Changing an antibody against a nonstructural protein

The target is a nonstructural protein, possibly a single domain of it: MINEIYAIYDQATKAFVQFVPCMNERVANMTFEKLFKDKRLNVPMLYDYPNTFDVYCLGTFDDNTGIFENLPQHLLLLNFGSFAD

The starting antibody Fv, with each chain numbered sequentially: VH: EVQLQESGPSLVKPSQTLSLTCSVTGDSVTSYHWSWIRKFPGNKLEYMGFILSDGNTYYHPSLKSRISITRDTSKNQYYLQLNSVTTEDTATYYCASLSGAVWGAGTTVTVSS VL: DIVLTQSPATLSVTPGDSVSLSCRASQSVNNLLHWYQQKSHESPRLLIKYASTRVSGIPSRFSGSGSGTDFTLSINSVETEDFGMYFCQQLKDYPYTFGGGTKLEIK

This is the structural model for those sequences.
Amino acid sequence: MINEIYAIYDQATKAFVQFVPCMNERVANMTFEKLFKDKRLNVPMLYDYPNTFDVYCLGTFDDNTGIFENLPQHLLLLNFGSFAD
Amino acid sequence: EVQLQESGPSLVKPSQTLSLTCSVTGDSVTSYHWSWIRKFPGNKLEYMGFILSDGNTYYHPSLKSRISITRDTSKNQYYLQLNSVTTEDTATYYCASLSGAVWGAGTTVTVSS
Amino acid sequence: DIVLTQSPATLSVTPGDSVSLSCRASQSVNNLLHWYQQKSHESPRLLIKYASTRVSGIPSRFSGSGSGTDFTLSINSVETEDFGMYFCQQLKDYPYTFGGGTKLEIK
């Protein structure tokens, strides 16, 4: 099965801090929203400054072959500020 | 639901500048990366370039000297400007999300004297 | 630039037939290949992403296969609504490129 790889991007440090494989964009949105609201992401400063963190799709992971494929241009999924209220 | 609509002239004279607008509804223009794609007579598609949510751009090398993609977040729009057009720029122009998941209806532009 | 060659250029079928559309890349694009449908007077519609992942809402009669240089879009039991153009697109290298298309038409 082709999984899509979603990573958290810290705008302040310009670095990716962790990633999660998801079946598709819809599952990724739900996964990150739940993890954020449940405060289960161990990402420094995320909960204090959610506007400075994004999620990008980096590419794919094929769980049959173990091969990653990186996109030349990562795709913006969301900004964590959208979950803060 | 995100929706895209192109607008602009249907006829442009050679050597002039083609200017197109993509109006984004259902989400903010800063929520995604956006592209311009055109379809020539004969069904040949060309990926012209894109603008990222942060405003940075990428342009097809063959267009780099005369293309500009910009946006206006207050109007929730992004734009295509193509300078010094020739009859070879006659095409249907589409705005689309970079992922290819959402497309505008397309607008046909003819370059003719 | 990576050139994508689609064949056949035109495919004439009767509704209910099963068909395969080919896309061949001039160099490997790994799995970074998308398939689009475009019906007359409509914009392109994303069907398959990353060679084999069907987009949500796309009927299960559409499937994609292949990797590297050779890719196939399969339609099991073509329906009248499926007639139109089909394009492949690679996302492996800039500039992103499209194939020349296959026209699926009624016999």

Nothing here is measured in the laboratory: the structures and all effects on binding are computed.

What does light-chain Tyr50→Phe + Tyr94→Arg do to the starting design?

Prediction: The modelled interaction gets much weaker. Tyr50 in CDR-L2 rests against target Glu4 and Thr60, and Tyr94 in CDR-L3 against target Pro72. The candidate cannot be placed reliably, and either the missing hydroxyl or the new charge could be responsible.

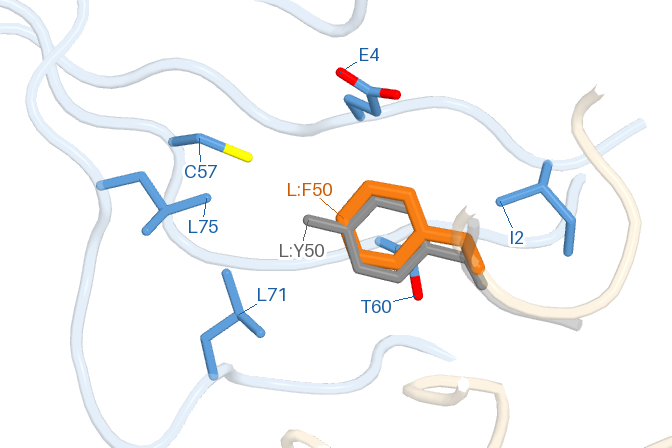
Light-chain Tyr50→Phe, overlaid on the earlier pose near target Glu4 and Thr60, with the old side chain gray, the new one orange and target residues blue. Dashes in these pictures mark polar contacts in a single prediction; some don't hold up in repeat predictions, and the text doesn't count them.

How does light-chain Asn30→Tyr fare in CDR-L1?

Prediction: It is strongly disfavored by the calculation. Asn30 touches target Glu69 and hydrogen-bonds to it. No dependable complex emerges with tyrosine, which may be too long to reproduce the short amide's bond.

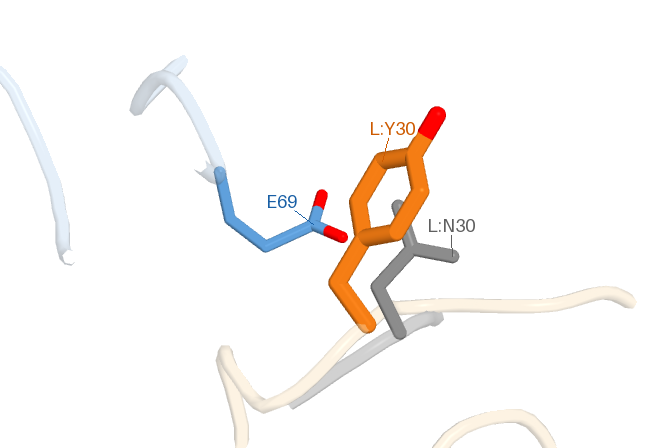
Light-chain Asn30→Tyr, overlaid on the earlier pose beside target Glu69.

What about light-chain Asn30→Asp + Asn31→Gly?

Prediction: Predicted binding is much weaker. Both asparagines touch target Glu69, and Asn31 hydrogen-bonds to target Thr60. The new contacts are uncertain, but aspartate could repel Glu69, while glycine has no side chain to offer Thr60.

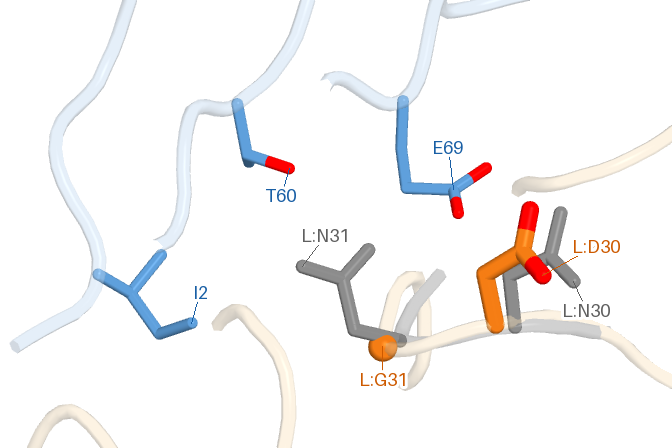
Light-chain Asn30→Asp + Asn31→Gly, overlaid on the earlier pose near target Thr60 and Glu69.

What follows from heavy-chain Ser53→Tyr in CDR-H2?

Prediction: Predicted binding is sharply reduced. Serine only grazes target Tyr56 and Leu76, and the candidate has no trustworthy placement. Such faint contacts do not explain the loss, though the ring may lack room.

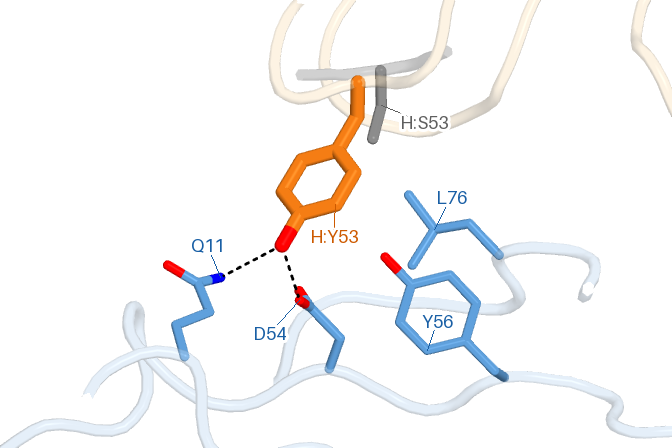
Heavy-chain Ser53→Tyr near target Tyr56 and Leu76.

How does light-chain Tyr50→Ile compare with the running best, still the starting design?

Prediction: The calculation heavily disfavors it. Tyrosine lies against target Glu4 and Thr60, whereas isoleucine yields no reliable arrangement. A branched hydrocarbon may be a poor substitute for a flat, hydroxyl-bearing ring on this polar patch.

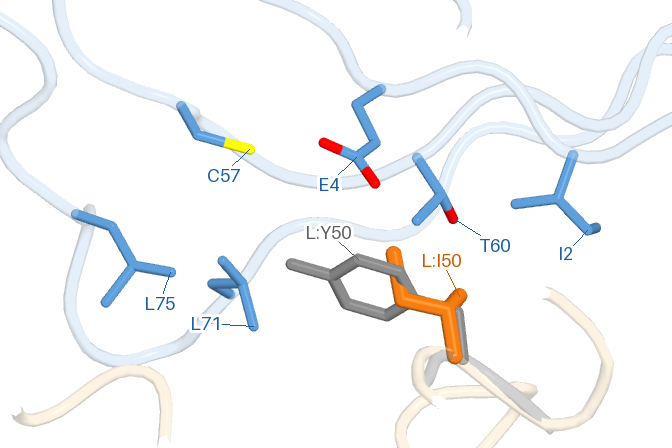
Light-chain Tyr50→Ile, overlaid on the earlier pose near target Ile2, Glu4 and Thr60.

What happens with light-chain Ser52→Ile, in the same loop?

Prediction: Predicted binding is improved. Serine scarcely reaches target Ile2, while isoleucine settles against it, probably burying more hydrophobic surface. This candidate becomes the running best, and Ile52 is carried forward.

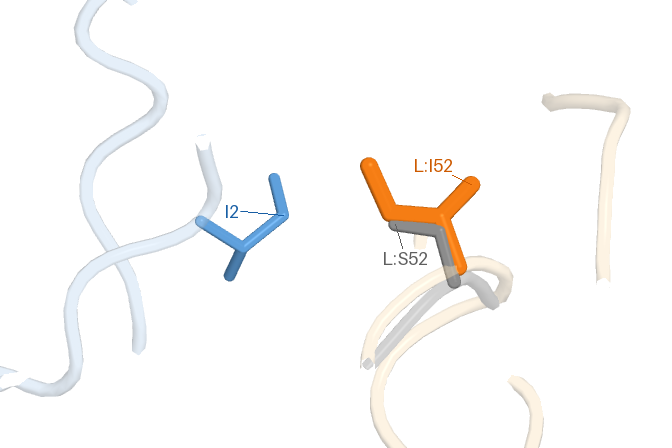
Light-chain Ser52→Ile beside target Ile2.

Where does light-chain Leu91→Val + Tyr94→Lys lead in CDR-L3?

Prediction: The modelled interaction gets far weaker. Leu91 brushes target Pro72 and Tyr94 leans on it, but their replacements cannot be located with confidence. Valine's shorter reach or lysine's charge beside the nonpolar proline could each contribute.

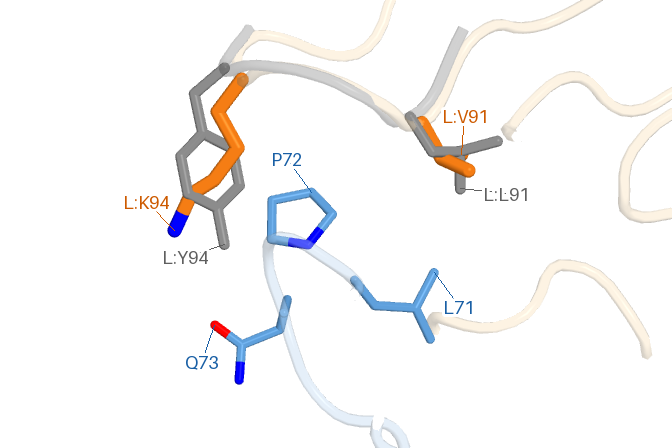
Light-chain Leu91→Val + Tyr94→Lys near target Leu71, Pro72 and Gln73.

What is the effect of heavy-chain Leu98→Ile + Ser99→Ile in CDR-H3?

Prediction: The pair is strongly disfavored by the calculation. Both original residues contact target Leu75, and Leu98 also meets target Gln73. The candidate's position is unresolved; two side chains that branch near the backbone may crowd this short loop.

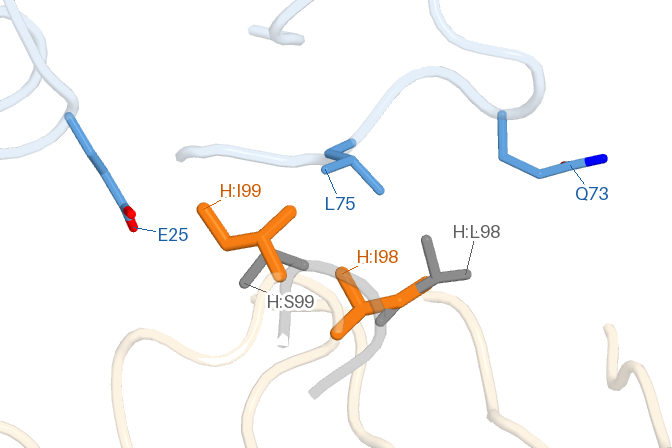
Heavy-chain Leu98→Ile + Ser99→Ile near target Glu25, Gln73 and Leu75.

And light-chain Tyr94→Asn alone?

Prediction: Predicted binding is greatly reduced. The ring that meets target Pro72 is gone, and no convincing complex forms in the model. A small polar amide probably covers proline poorly.

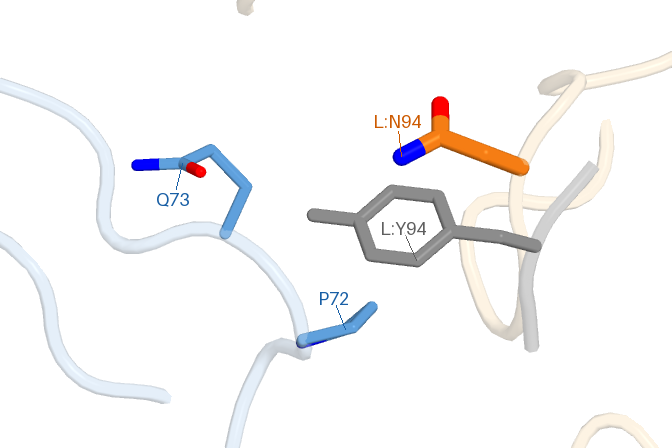
Light-chain Tyr94→Asn near target Pro72 and Gln73.

How does light-chain Asp93→Glu + Tyr94→Leu fare?

Prediction: The modelled interaction gets stronger. Glu93 only skims target Pro72, as aspartate does, and Leu94 keeps tyrosine's contact with that proline. Elsewhere, light-chain Asn31 stops resting against target Glu69. These contacts do not explain the gain. Nonpolar leucine plausibly suits proline, but neither change is tested alone. Both join Ile52 in the new running best.

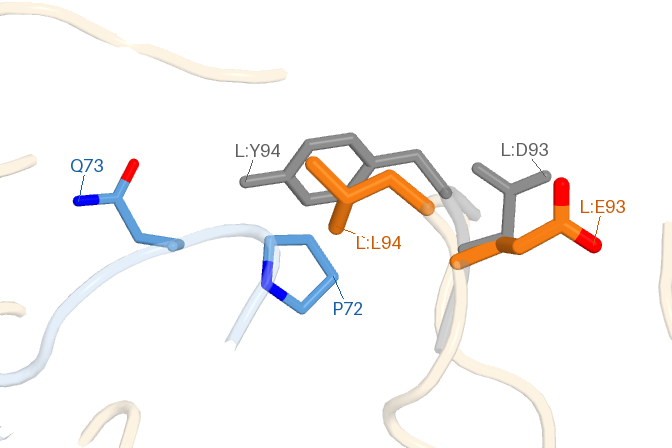
Light-chain Asp93→Glu + Tyr94→Leu near target Pro72 and Gln73.

What does light-chain Leu91→Tyr do in the same loop?

Prediction: Predicted binding is far weaker. Leucine now lightly touches target Leu71 and Pro72, and tyrosine leaves the complex poorly defined. The space here may be too tight for a rigid ring.

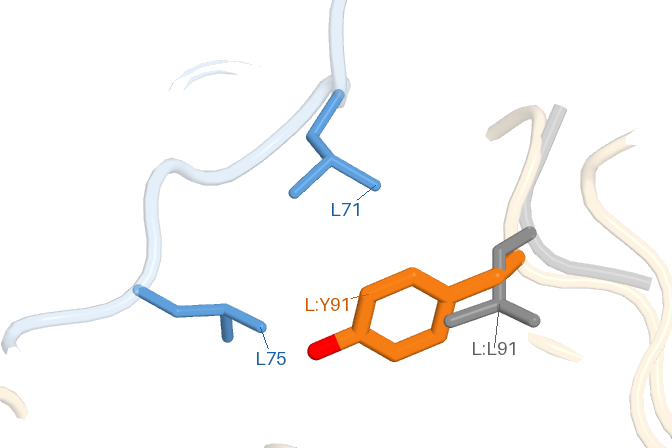
Light-chain Leu91→Tyr near target Leu71 and Leu75.

What comes of heavy-chain Ser99→Thr?

Prediction: Predicted binding is reduced. Threonine contacts target Leu75 just as serine does, but neighboring heavy-chain Leu98 loses its contact with target Gln73. The added methyl group may nudge CDR-H3 out of position.

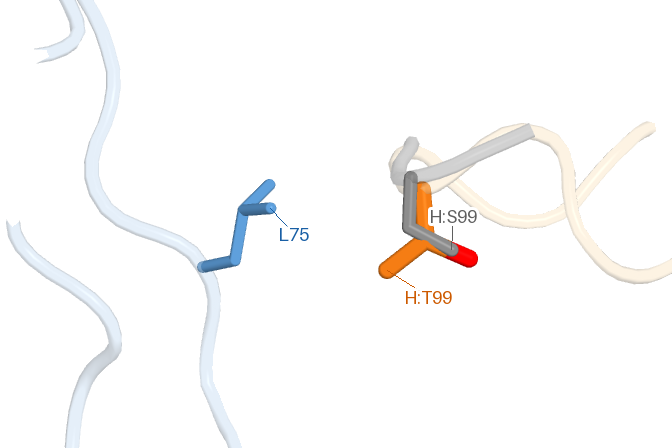
Heavy-chain Ser99→Thr beside target Leu75.

How about light-chain Tyr96→Asp in CDR-L3?

Prediction: The modelled interaction gets much weaker. Tyrosine sits against target Pro72, and with aspartate there is no credible placement. Trading a broad ring for a small charged group probably strips nonpolar cover from the proline.

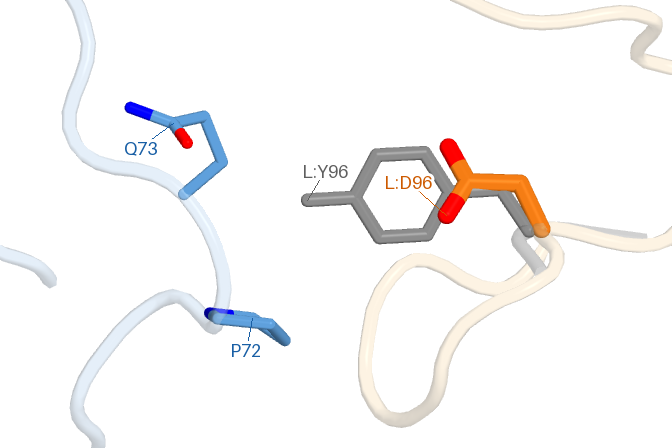
Light-chain Tyr96→Asp, overlaid on the earlier pose near target Pro72 and Gln73.

Where does heavy-chain Tyr32→Ser + His33→Ile lead in CDR-H1?

Prediction: Predicted binding is essentially unchanged. Tyr32 grazes target Leu76 and Leu77, while serine grazes only Leu76. Ile33 keeps histidine's contact with target Leu76 and adds target Gln73. Small gains and losses may cancel, and neither change is carried forward.

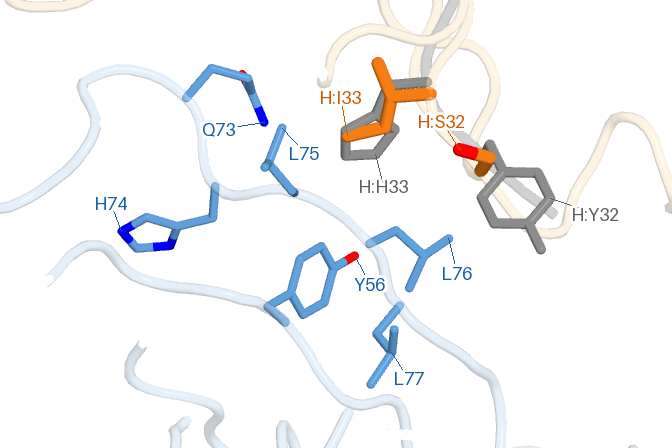
Heavy-chain Tyr32→Ser + His33→Ile near target Gln73, Leu76 and Leu77.

What happens with heavy-chain Ser99→Asp + light-chain Leu32→Phe?

Prediction: The calculation disfavors this candidate by a wide margin. Ser99 meets target Leu75, and Leu32 in CDR-L1 meets target Glu69; the replacements cannot be positioned reliably. A charge beside Leu75 or extra bulk beside Glu69 could be the cause.

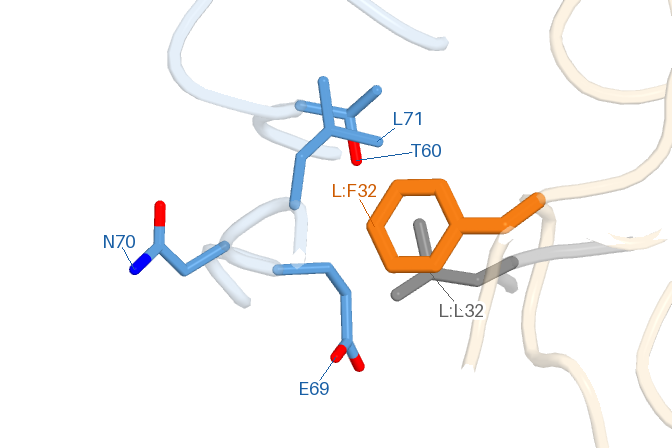
Light-chain Leu32→Phe near target Thr60, Glu69, Asn70 and Leu71.

What does heavy-chain His33→Phe do?

Prediction: Predicted binding is much weaker. Histidine rests on target Leu76, while phenylalanine also reaches target Tyr56, Gln73 and Leu75. The contacts do not account for the loss, although the larger ring may strain the fit. Touching more of the target need not improve a design.

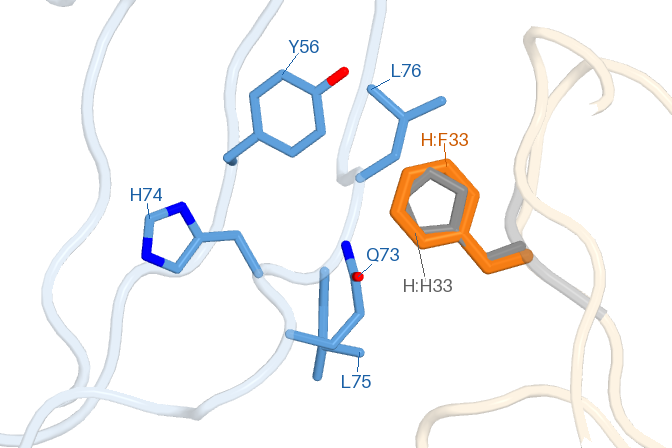
Heavy-chain His33→Phe near target Tyr56, Gln73, Leu75 and Leu76.

The overall best carries light-chain Ser52→Ile + Asp93→Glu + Tyr94→Leu. Its predicted binding is far stronger than that of the starting design, and its interface is modelled with moderate confidence.

Its sequence: VH: EVQLQESGPSLVKPSQTLSLTCSVTGDSVTSYHWSWIRKFPGNKLEYMGFILSDGNTYYHPSLKSRISITRDTSKNQYYLQLNSVTTEDTATYYCASLSGAVWGAGTTVTVSS VL: DIVLTQSPATLSVTPGDSVSLSCRASQSVNNLLHWYQQKSHESPRLLIKYAITRVSGIPSRFSGSGSGTDFTLSINSVETEDFGMYFCQQLKELPYTFGGGTKLEIK

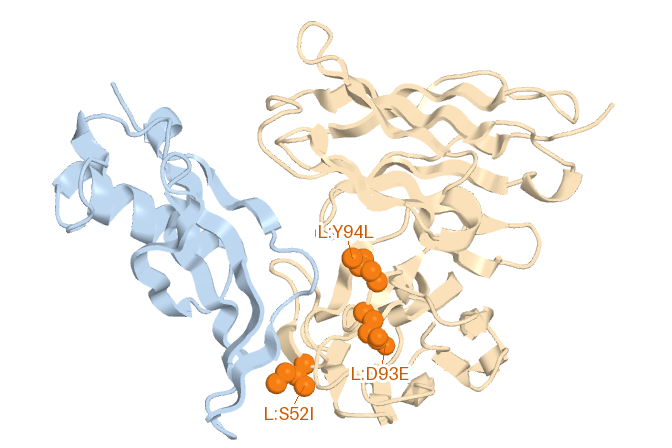
The whole final complex, with the target pale blue, the antibody pale orange and the side chains that differ from the start as orange spheres.

The predictions favor nonpolar side chains on the target's nonpolar spots: light-chain Ile52 on target Ile2, and light-chain Leu94 and Tyr96 on target Pro72. The polar patches keep polar partners. Light-chain Asn30 and Asn31 hydrogen-bond to target Glu69 and Thr60 respectively, and light-chain Tyr50 covers target Ile2, Glu4 and Thr60. Light-chain framework Lys49, never varied, forms salt bridges with target Glu4 and Glu25.

On the heavy chain, Phe50, Leu52 and Leu98 surround target Gln73, Leu98 and a small Ser99 meet target Leu75, and a medium-sized residue at position 33 meets target Leu76. The calculation disfavors larger rings at heavy-chain positions 33 and 53 and light-chain positions 30 and 91. It also disfavors the candidates that replace light-chain Tyr50, enlarge heavy-chain Ser99, or put charged or small polar side chains at light-chain positions 94 or 96.